The starting design is a 124-residue nanobody that sits against a helix and a neighbouring strand of a bacterial phosphinothricin acetyltransferase. All structures and effects described here come from a structural model, and remain plausible but untested predictions.

Target: MIREMLPTDGPRVLDIYNMGLESRNATFETTVPLWSDWDKNHLKHSRFVWDADGVVIGWVALSPVSARVMYQGVVEVSIYLDTSCVQKGIGSLLMNHVIQSSENHGIWTLYSSVFPENEGTLKLHDKFNFRCIGYREKIAKLDGVWRDTLLLERRSSVVGKD

Starting nanobody: QVQLQESGGGLVQAGGSLKLSCTASGLTRILGGLGWFRQIARKKREFVASISRIFGTTNYLDSVKGRFIISRDDAKNTLYLQMNSLKPEDTAVYYCAASTRLRAISSADEVDYWGQGTQVTVSS

Numbering runs sequentially along each chain, without an antibody scheme. Residues cited up to 112 are the binder's, and those from 116 onward are the target's.

CDR1 lies along the target's strand from Cys132 to Tyr135, while Phe55 in CDR2 rests on the helix carrying Leu122, Lys123 and Asp126. CDR3 touches both regions. Each step mutates the best design so far, called the parent sequence.

## Step 1: Positions 55 and 100–102

We begin with p.Phe55Trp/p.Thr100Ile/p.Arg101Ser/p.Leu102Val. Phe55 and Leu102 lean on the target helix, Thr100 forms a backbone hydrogen bond with Cys132, and Arg101 hydrogen-bonds to Asn129.

The predicted verdict is destabilizing for binding, so the parent stays. The variant cannot be placed reliably, and with four interface residues changed we cannot single out a cause.

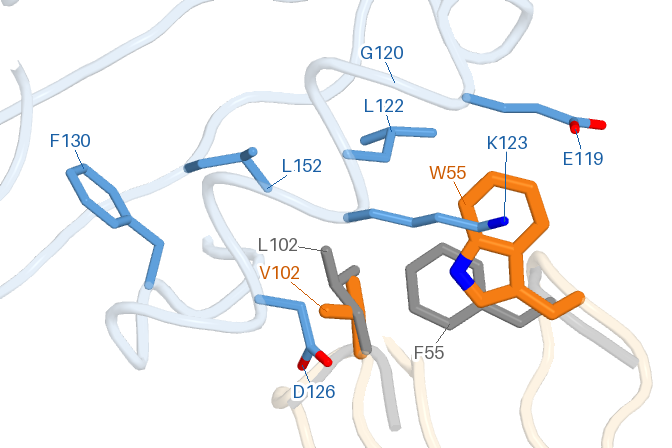
p.Phe55Trp and p.Leu102Val laid onto the parent's pose near Leu122, Lys123 and Asp126, with old side chains gray, new ones orange and target residues blue. Here and below, any dashes link polar atoms that lie close in one sampled model; some don't hold up in repeat predictions, and the text doesn't count them.

## Step 2: Positions 100 and 102

Next, p.Thr100Asp/p.Leu102Arg puts charges at the backbone link to Cys132 and the contact with Leu122 and Asp126.

Carrying these mutations, the binder is predicted to be impaired, and the parent is retained. No dependable pose emerges. Burying charge near the nonpolar Leu122 may be costly, but either mutation could be responsible.

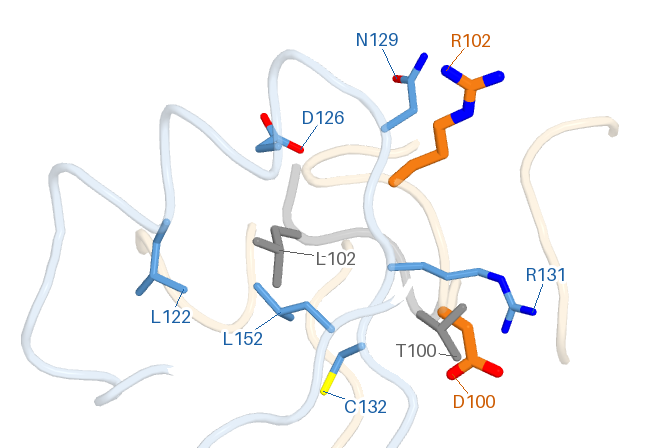
p.Thr100Asp and p.Leu102Arg laid onto the parent's pose near Leu122, Asp126 and Cys132.

## Step 3: Positions 54 and 109

In p.Ile54Phe/p.Asp109Glu, the original CDR2 isoleucine only grazes Leu122 and Leu150, and the CDR3 aspartate has no lasting target contact.

Edited this way, the binder is expected to bind far more strongly, and it becomes the parent. Phe54 settles against both leucines, Phe55 gains Glu119, and Leu102 gains Cys132. Glu109 still makes no steady contact. Better filling of a hydrophobic patch is a plausible explanation, though the mutations are not tested separately.

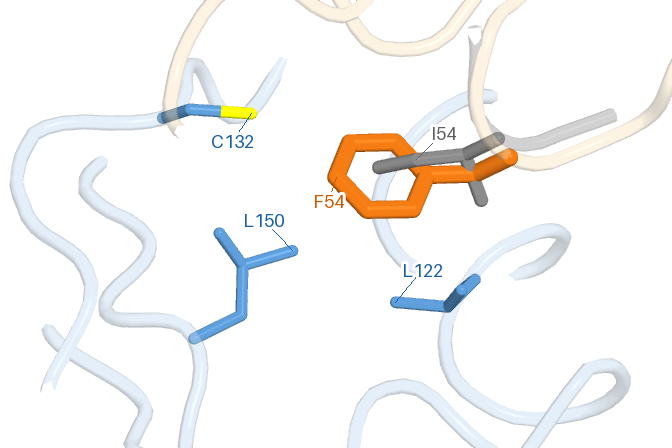
p.Ile54Phe beside the target's Leu122, Cys132 and Leu150.

## Step 4: Positions 30 and 102

Consider p.Ile30His/p.Leu102Val. Ile30 covers Cys132 and Gly134, while Leu102 now nestles among Leu122, His125, Asp126, Cys132 and Leu152.

Grafting these onto the parent greatly loosens its predicted grip, so neither is kept. His30 adds Ile133 and Arg29 gains a salt bridge to Glu137, but Val102 retains only Asp126. Phe55 loses its contact with that aspartate, and Arg103 its backbone-mediated hydrogen bonds to it. Valine may be too short to seat the loop, although His30 could also contribute.

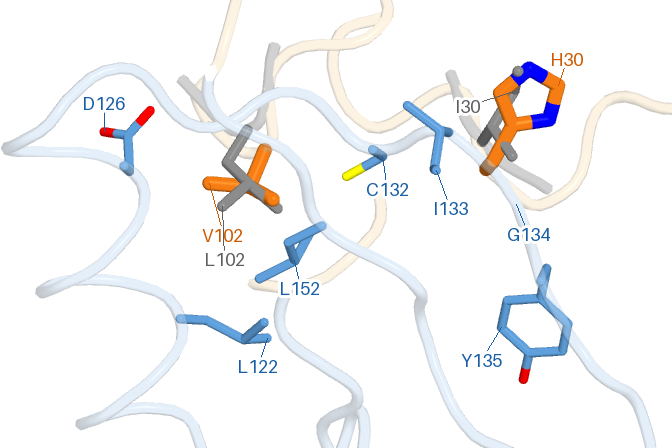
p.Ile30His and p.Leu102Val with the target's Leu122, Asp126, Cys132 and Gly134.

## Step 5: An aromatic at 30, a hydroxyl at 102

The pair p.Ile30Phe/p.Leu102Thr alters the same contacts, on the strand and between strand and helix.

With it, the binder is predicted to hold the target much less firmly, and the parent stands. Its placement is uncertain. Threonine lacks leucine's nonpolar reach, and phenylalanine may crowd the strand.

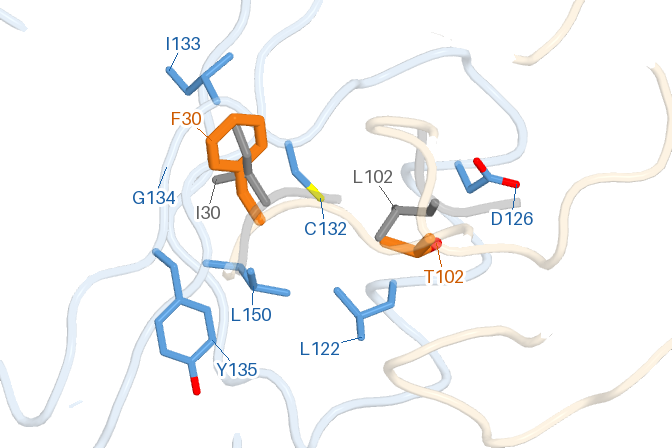
p.Ile30Phe and p.Leu102Thr near the target's Leu122, Cys132 and Gly134.

## Step 6: Positions 102 and 103

Now p.Leu102His/p.Arg103His replaces that leucine and its neighbour. Arg103 forms a salt bridge and hydrogen bonds with Asp126, and also hydrogen-bonds to Asn129.

When both histidines are introduced, the modelled complex is far weaker, and they are discarded. There is no trustworthy pose to inspect. Histidine is more polar than leucine and, being mostly neutral, probably substitutes poorly for arginine too.

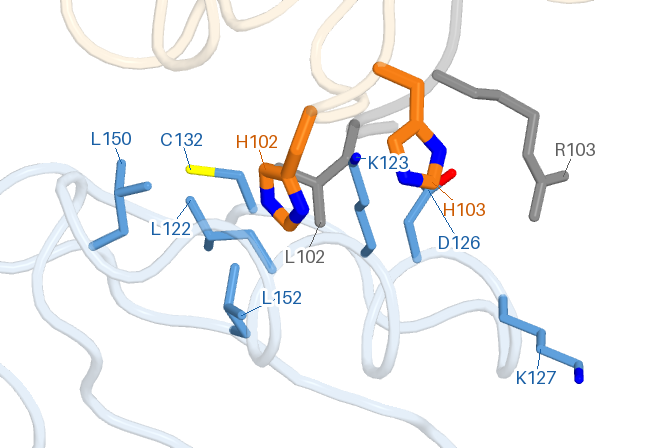
p.Leu102His and p.Arg103His near the target's Leu122, Asp126 and Leu152.

## Step 7: Position 101

The single mutation p.Arg101Leu replaces a CDR3 residue that, in this parent, merely brushes Asn129.

The computed verdict is stabilizing for binding, giving a new parent. Leu101 lies against Asn129 and Arg131. Elsewhere, Arg29 gains a salt bridge to Glu137, while Phe54 loses Leu122 and Phe55 loses Glu119. Leucine probably suits the nonpolar stem of Arg131, and it removes a positive charge beside that positive residue.

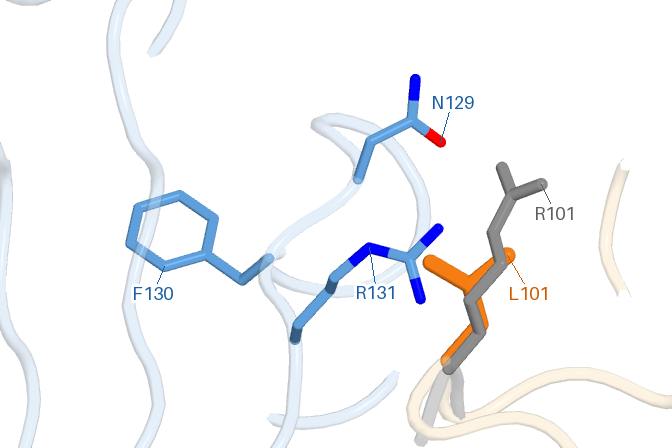
p.Arg101Leu beside the target's Asn129, Phe130 and Arg131.

## Step 8: Positions 29 and 101

Take p.Arg29Pro/p.Leu101Gly. Arg29 stacks against and hydrogen-bonds to Tyr135, with salt bridges to Glu137 and Asp148. Leu101 covers Asn129 and Arg131.

Carrying this pair, the binder is severely impaired in predicted binding, and the parent remains. The model finds no convincing arrangement. Proline may distort CDR1, while glycine removes a side chain and could make CDR3 floppier.

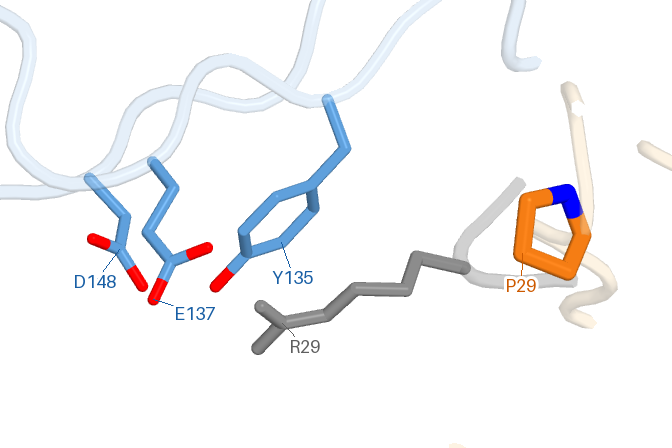
p.Arg29Pro laid onto the parent's pose near Tyr135, Glu137 and Asp148.

## Step 9: Position 103

Here p.Arg103Asn alone changes the residue that engages Asp126 and Asn129.

So edited, the binder is expected to bind far less strongly, and arginine stays. Asn103 still touches and hydrogen-bonds to Asp126, but the salt bridge is gone, as are the bonds to Asn129 and the Asp126 backbone. Leu101 also loses Asn129, while Leu102 picks up His125. This site appears to need arginine's charge and reach.

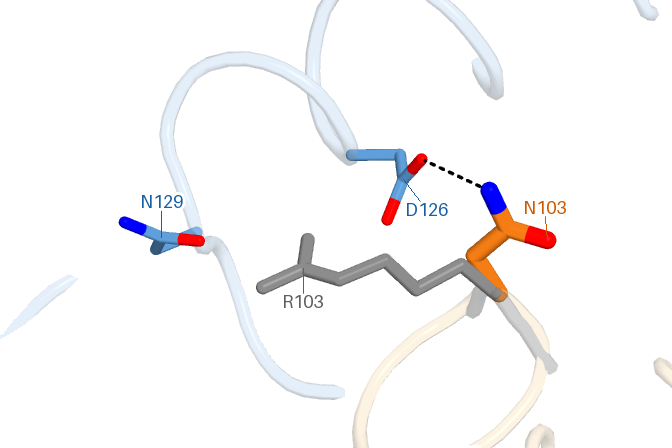
p.Arg103Asn facing the target's Asp126 and Asn129.

## Step 10: Positions 28, 32, 54 and 105

The set p.Thr28Val/p.Gly32Gln/p.Phe54Ile/p.Ile105Pro spans all three CDRs. Of the old residues, only Phe54 has a steady contact, with Leu150.

Grafting it onto the parent improves the predicted grip, and all four mutations carry forward. Gln32 reaches Cys132, the restored Ile54 meets Pro116, and Ile30 shifts from Gly134 to Ile133. Val28 and Pro105 make no regular contact. Added packing or a stiffer CDR3 might help, but no single mutation earns the credit. Position 54 evidently need not be aromatic.

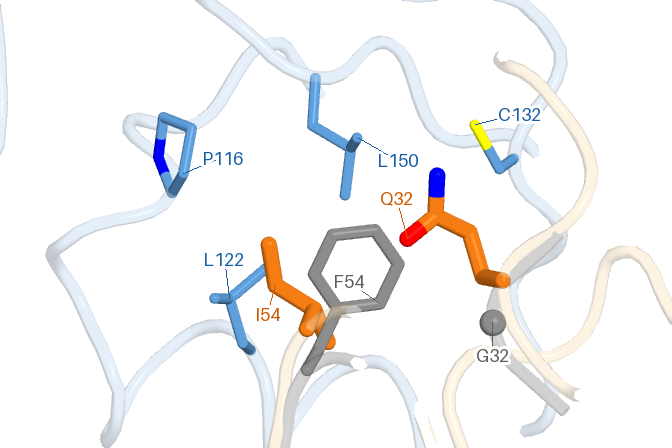
p.Gly32Gln and p.Phe54Ile with the target's Pro116, Cys132 and Leu150.

## Step 11: Position 29

With p.Arg29Lys we exchange one positive residue for another. Arg29 currently rests on Tyr135 and pairs with Glu137.

The binder is predicted to hold the target about as firmly, and the parent is unchanged. Lys29 preserves both interactions, as suits another long, positive side chain, though this does not show that they are needed.

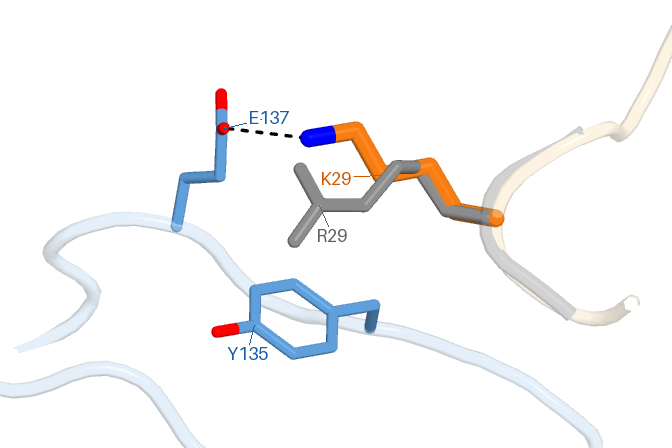
p.Arg29Lys beside the target's Tyr135 and Glu137.

## Step 12: Positions 54 and 103

Next comes p.Ile54Ala/p.Arg103His. Ile54 touches Pro116, and Arg103 holds Asp126 and Asn129.

When these are introduced, the computed complex is weaker, so we keep the parent. Ala54 only skims Leu122, though Phe55 regains Glu119. Like asparagine earlier, His103 hydrogen-bonds to Asp126 but lacks the salt bridge and the Asn129 bond. This again points toward arginine, although the smaller Ala54 may share the cost.

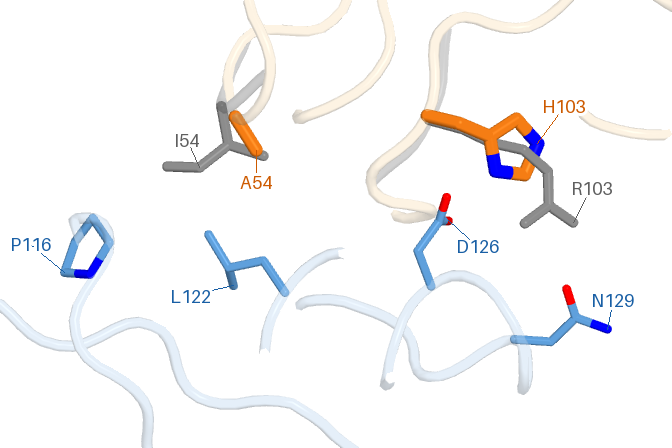
p.Ile54Ala and p.Arg103His with the target's Pro116, Leu122, Asp126 and Asn129.

## Step 13: Positions 29, 33, 101 and 105

In p.Arg29Pro/p.Gly33Ser/p.Leu101Gly/p.Pro105Ile, Arg29 starts against Tyr135 and Glu137, and Leu101 against Asn129 and Arg131. Gly33 and Pro105 have no consistent contact.

The predicted verdict is strongly destabilizing, and the set is dropped. Pro29 hardly meets Cys132 and Tyr135, Gly101 scarcely reaches Arg131, and Ser33 and Ile105 add no contact. Lost packing and altered loop shape could both matter.

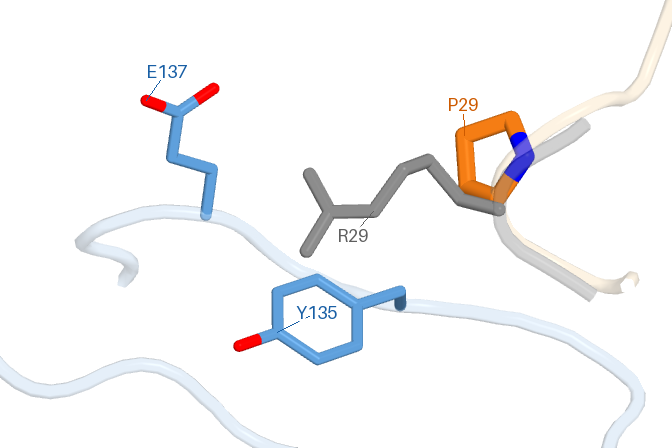
p.Arg29Pro near the target's Tyr135 and Glu137.

## Step 14: Positions 29, 32, 101 and 112

The set p.Arg29Pro/p.Gln32Asn/p.Leu101Gly/p.Asp112Ala alters the same Arg29 and Leu101 contacts, along with Gln32 on Cys132 and a salt bridge from Asp112 to Arg131.

Carrying it, the binder is predicted to be greatly impaired, and the parent stays. The pose is unresolved. Both Leu101 and Asp112 partner Arg131, so removing them together may be costly. Pro29 and Gly101 always appear together, however, so their effects cannot be separated.

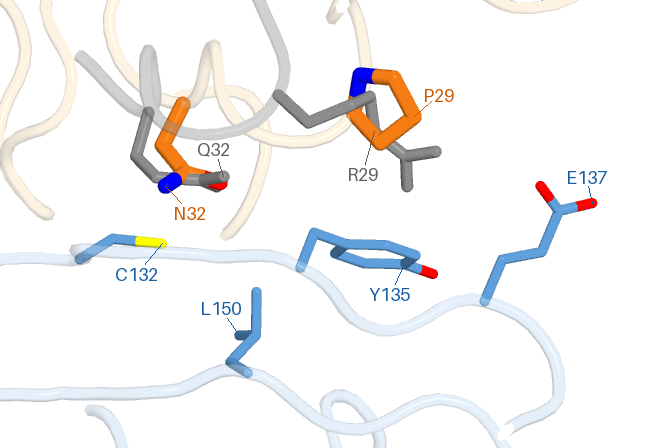
p.Arg29Pro and p.Gln32Asn near the target's Cys132, Tyr135 and Glu137.

## Step 15: A small polar residue at 29

The mutation p.Arg29Ser shortens and neutralizes the side chain that meets Tyr135 and Glu137.

With this edit, the binder is expected to bind about as strongly, and the parent is retained. Ser29 makes only glancing contact with Cys132, Gly134 and Tyr135, while Leu102 gains Leu150. The salt bridge therefore seems dispensable. The losses with Pro29 more likely reflect its backbone constraint or the accompanying mutations.

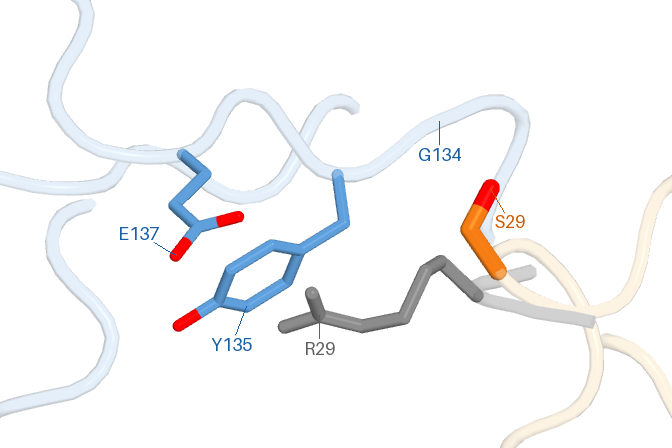
p.Arg29Ser near the target's Gly134, Tyr135 and Glu137.

## What this target asks of a binder

The best design comes from step 10, with a confidently modelled interface and far better predicted binding than the start. Its net changes are p.Thr28Val/p.Gly32Gln/p.Arg101Leu/p.Ile105Pro/p.Asp109Glu.

Final nanobody: QVQLQESGGGLVQAGGSLKLSCTASGLVRILQGLGWFRQIARKKREFVASISRIFGTTNYLDSVKGRFIISRDDAKNTLYLQMNSLKPEDTAVYYCAASTLLRAPSSAEEVDYWGQGTQVTVSS

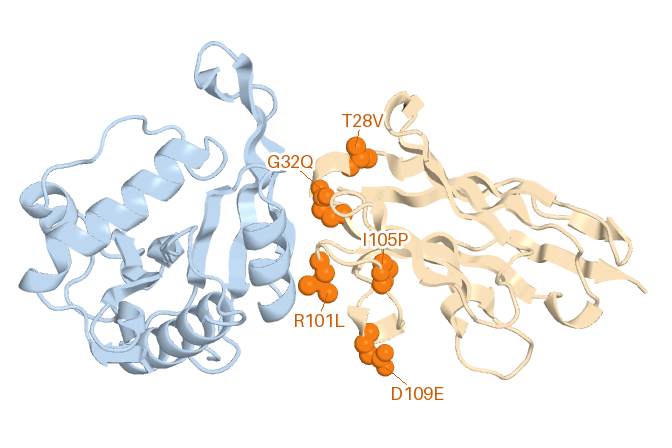
The final complex, with the target pale blue, the binder pale orange and side chains that differ from the start as orange spheres.

The predictions favor an interface centred on CDR3. The clearest evidence, from single mutations, supports a long, positive Arg103 facing Asp126 and Asn129, and a nonpolar Leu101 beside Arg131. They also favor Leu102 against Leu122, Asp126 and Leu152, although it is only ever replaced alongside other residues. Thr100 pairs with the Cys132 backbone, and it and Asp112 both engage Arg131.

Around this core, the favored designs have hydrophobic side chains: Ile30 on the strand, isoleucine or phenylalanine at 54, and Phe55 on the helix. Gln32 adds a contact with Cys132, while position 29 accepts arginine, lysine or serine.

The predictions argue against shorter, uncharged residues at 103. Less certainly, they also disfavor smaller or polar residues at 102, and proline at 29 combined with glycine at 101.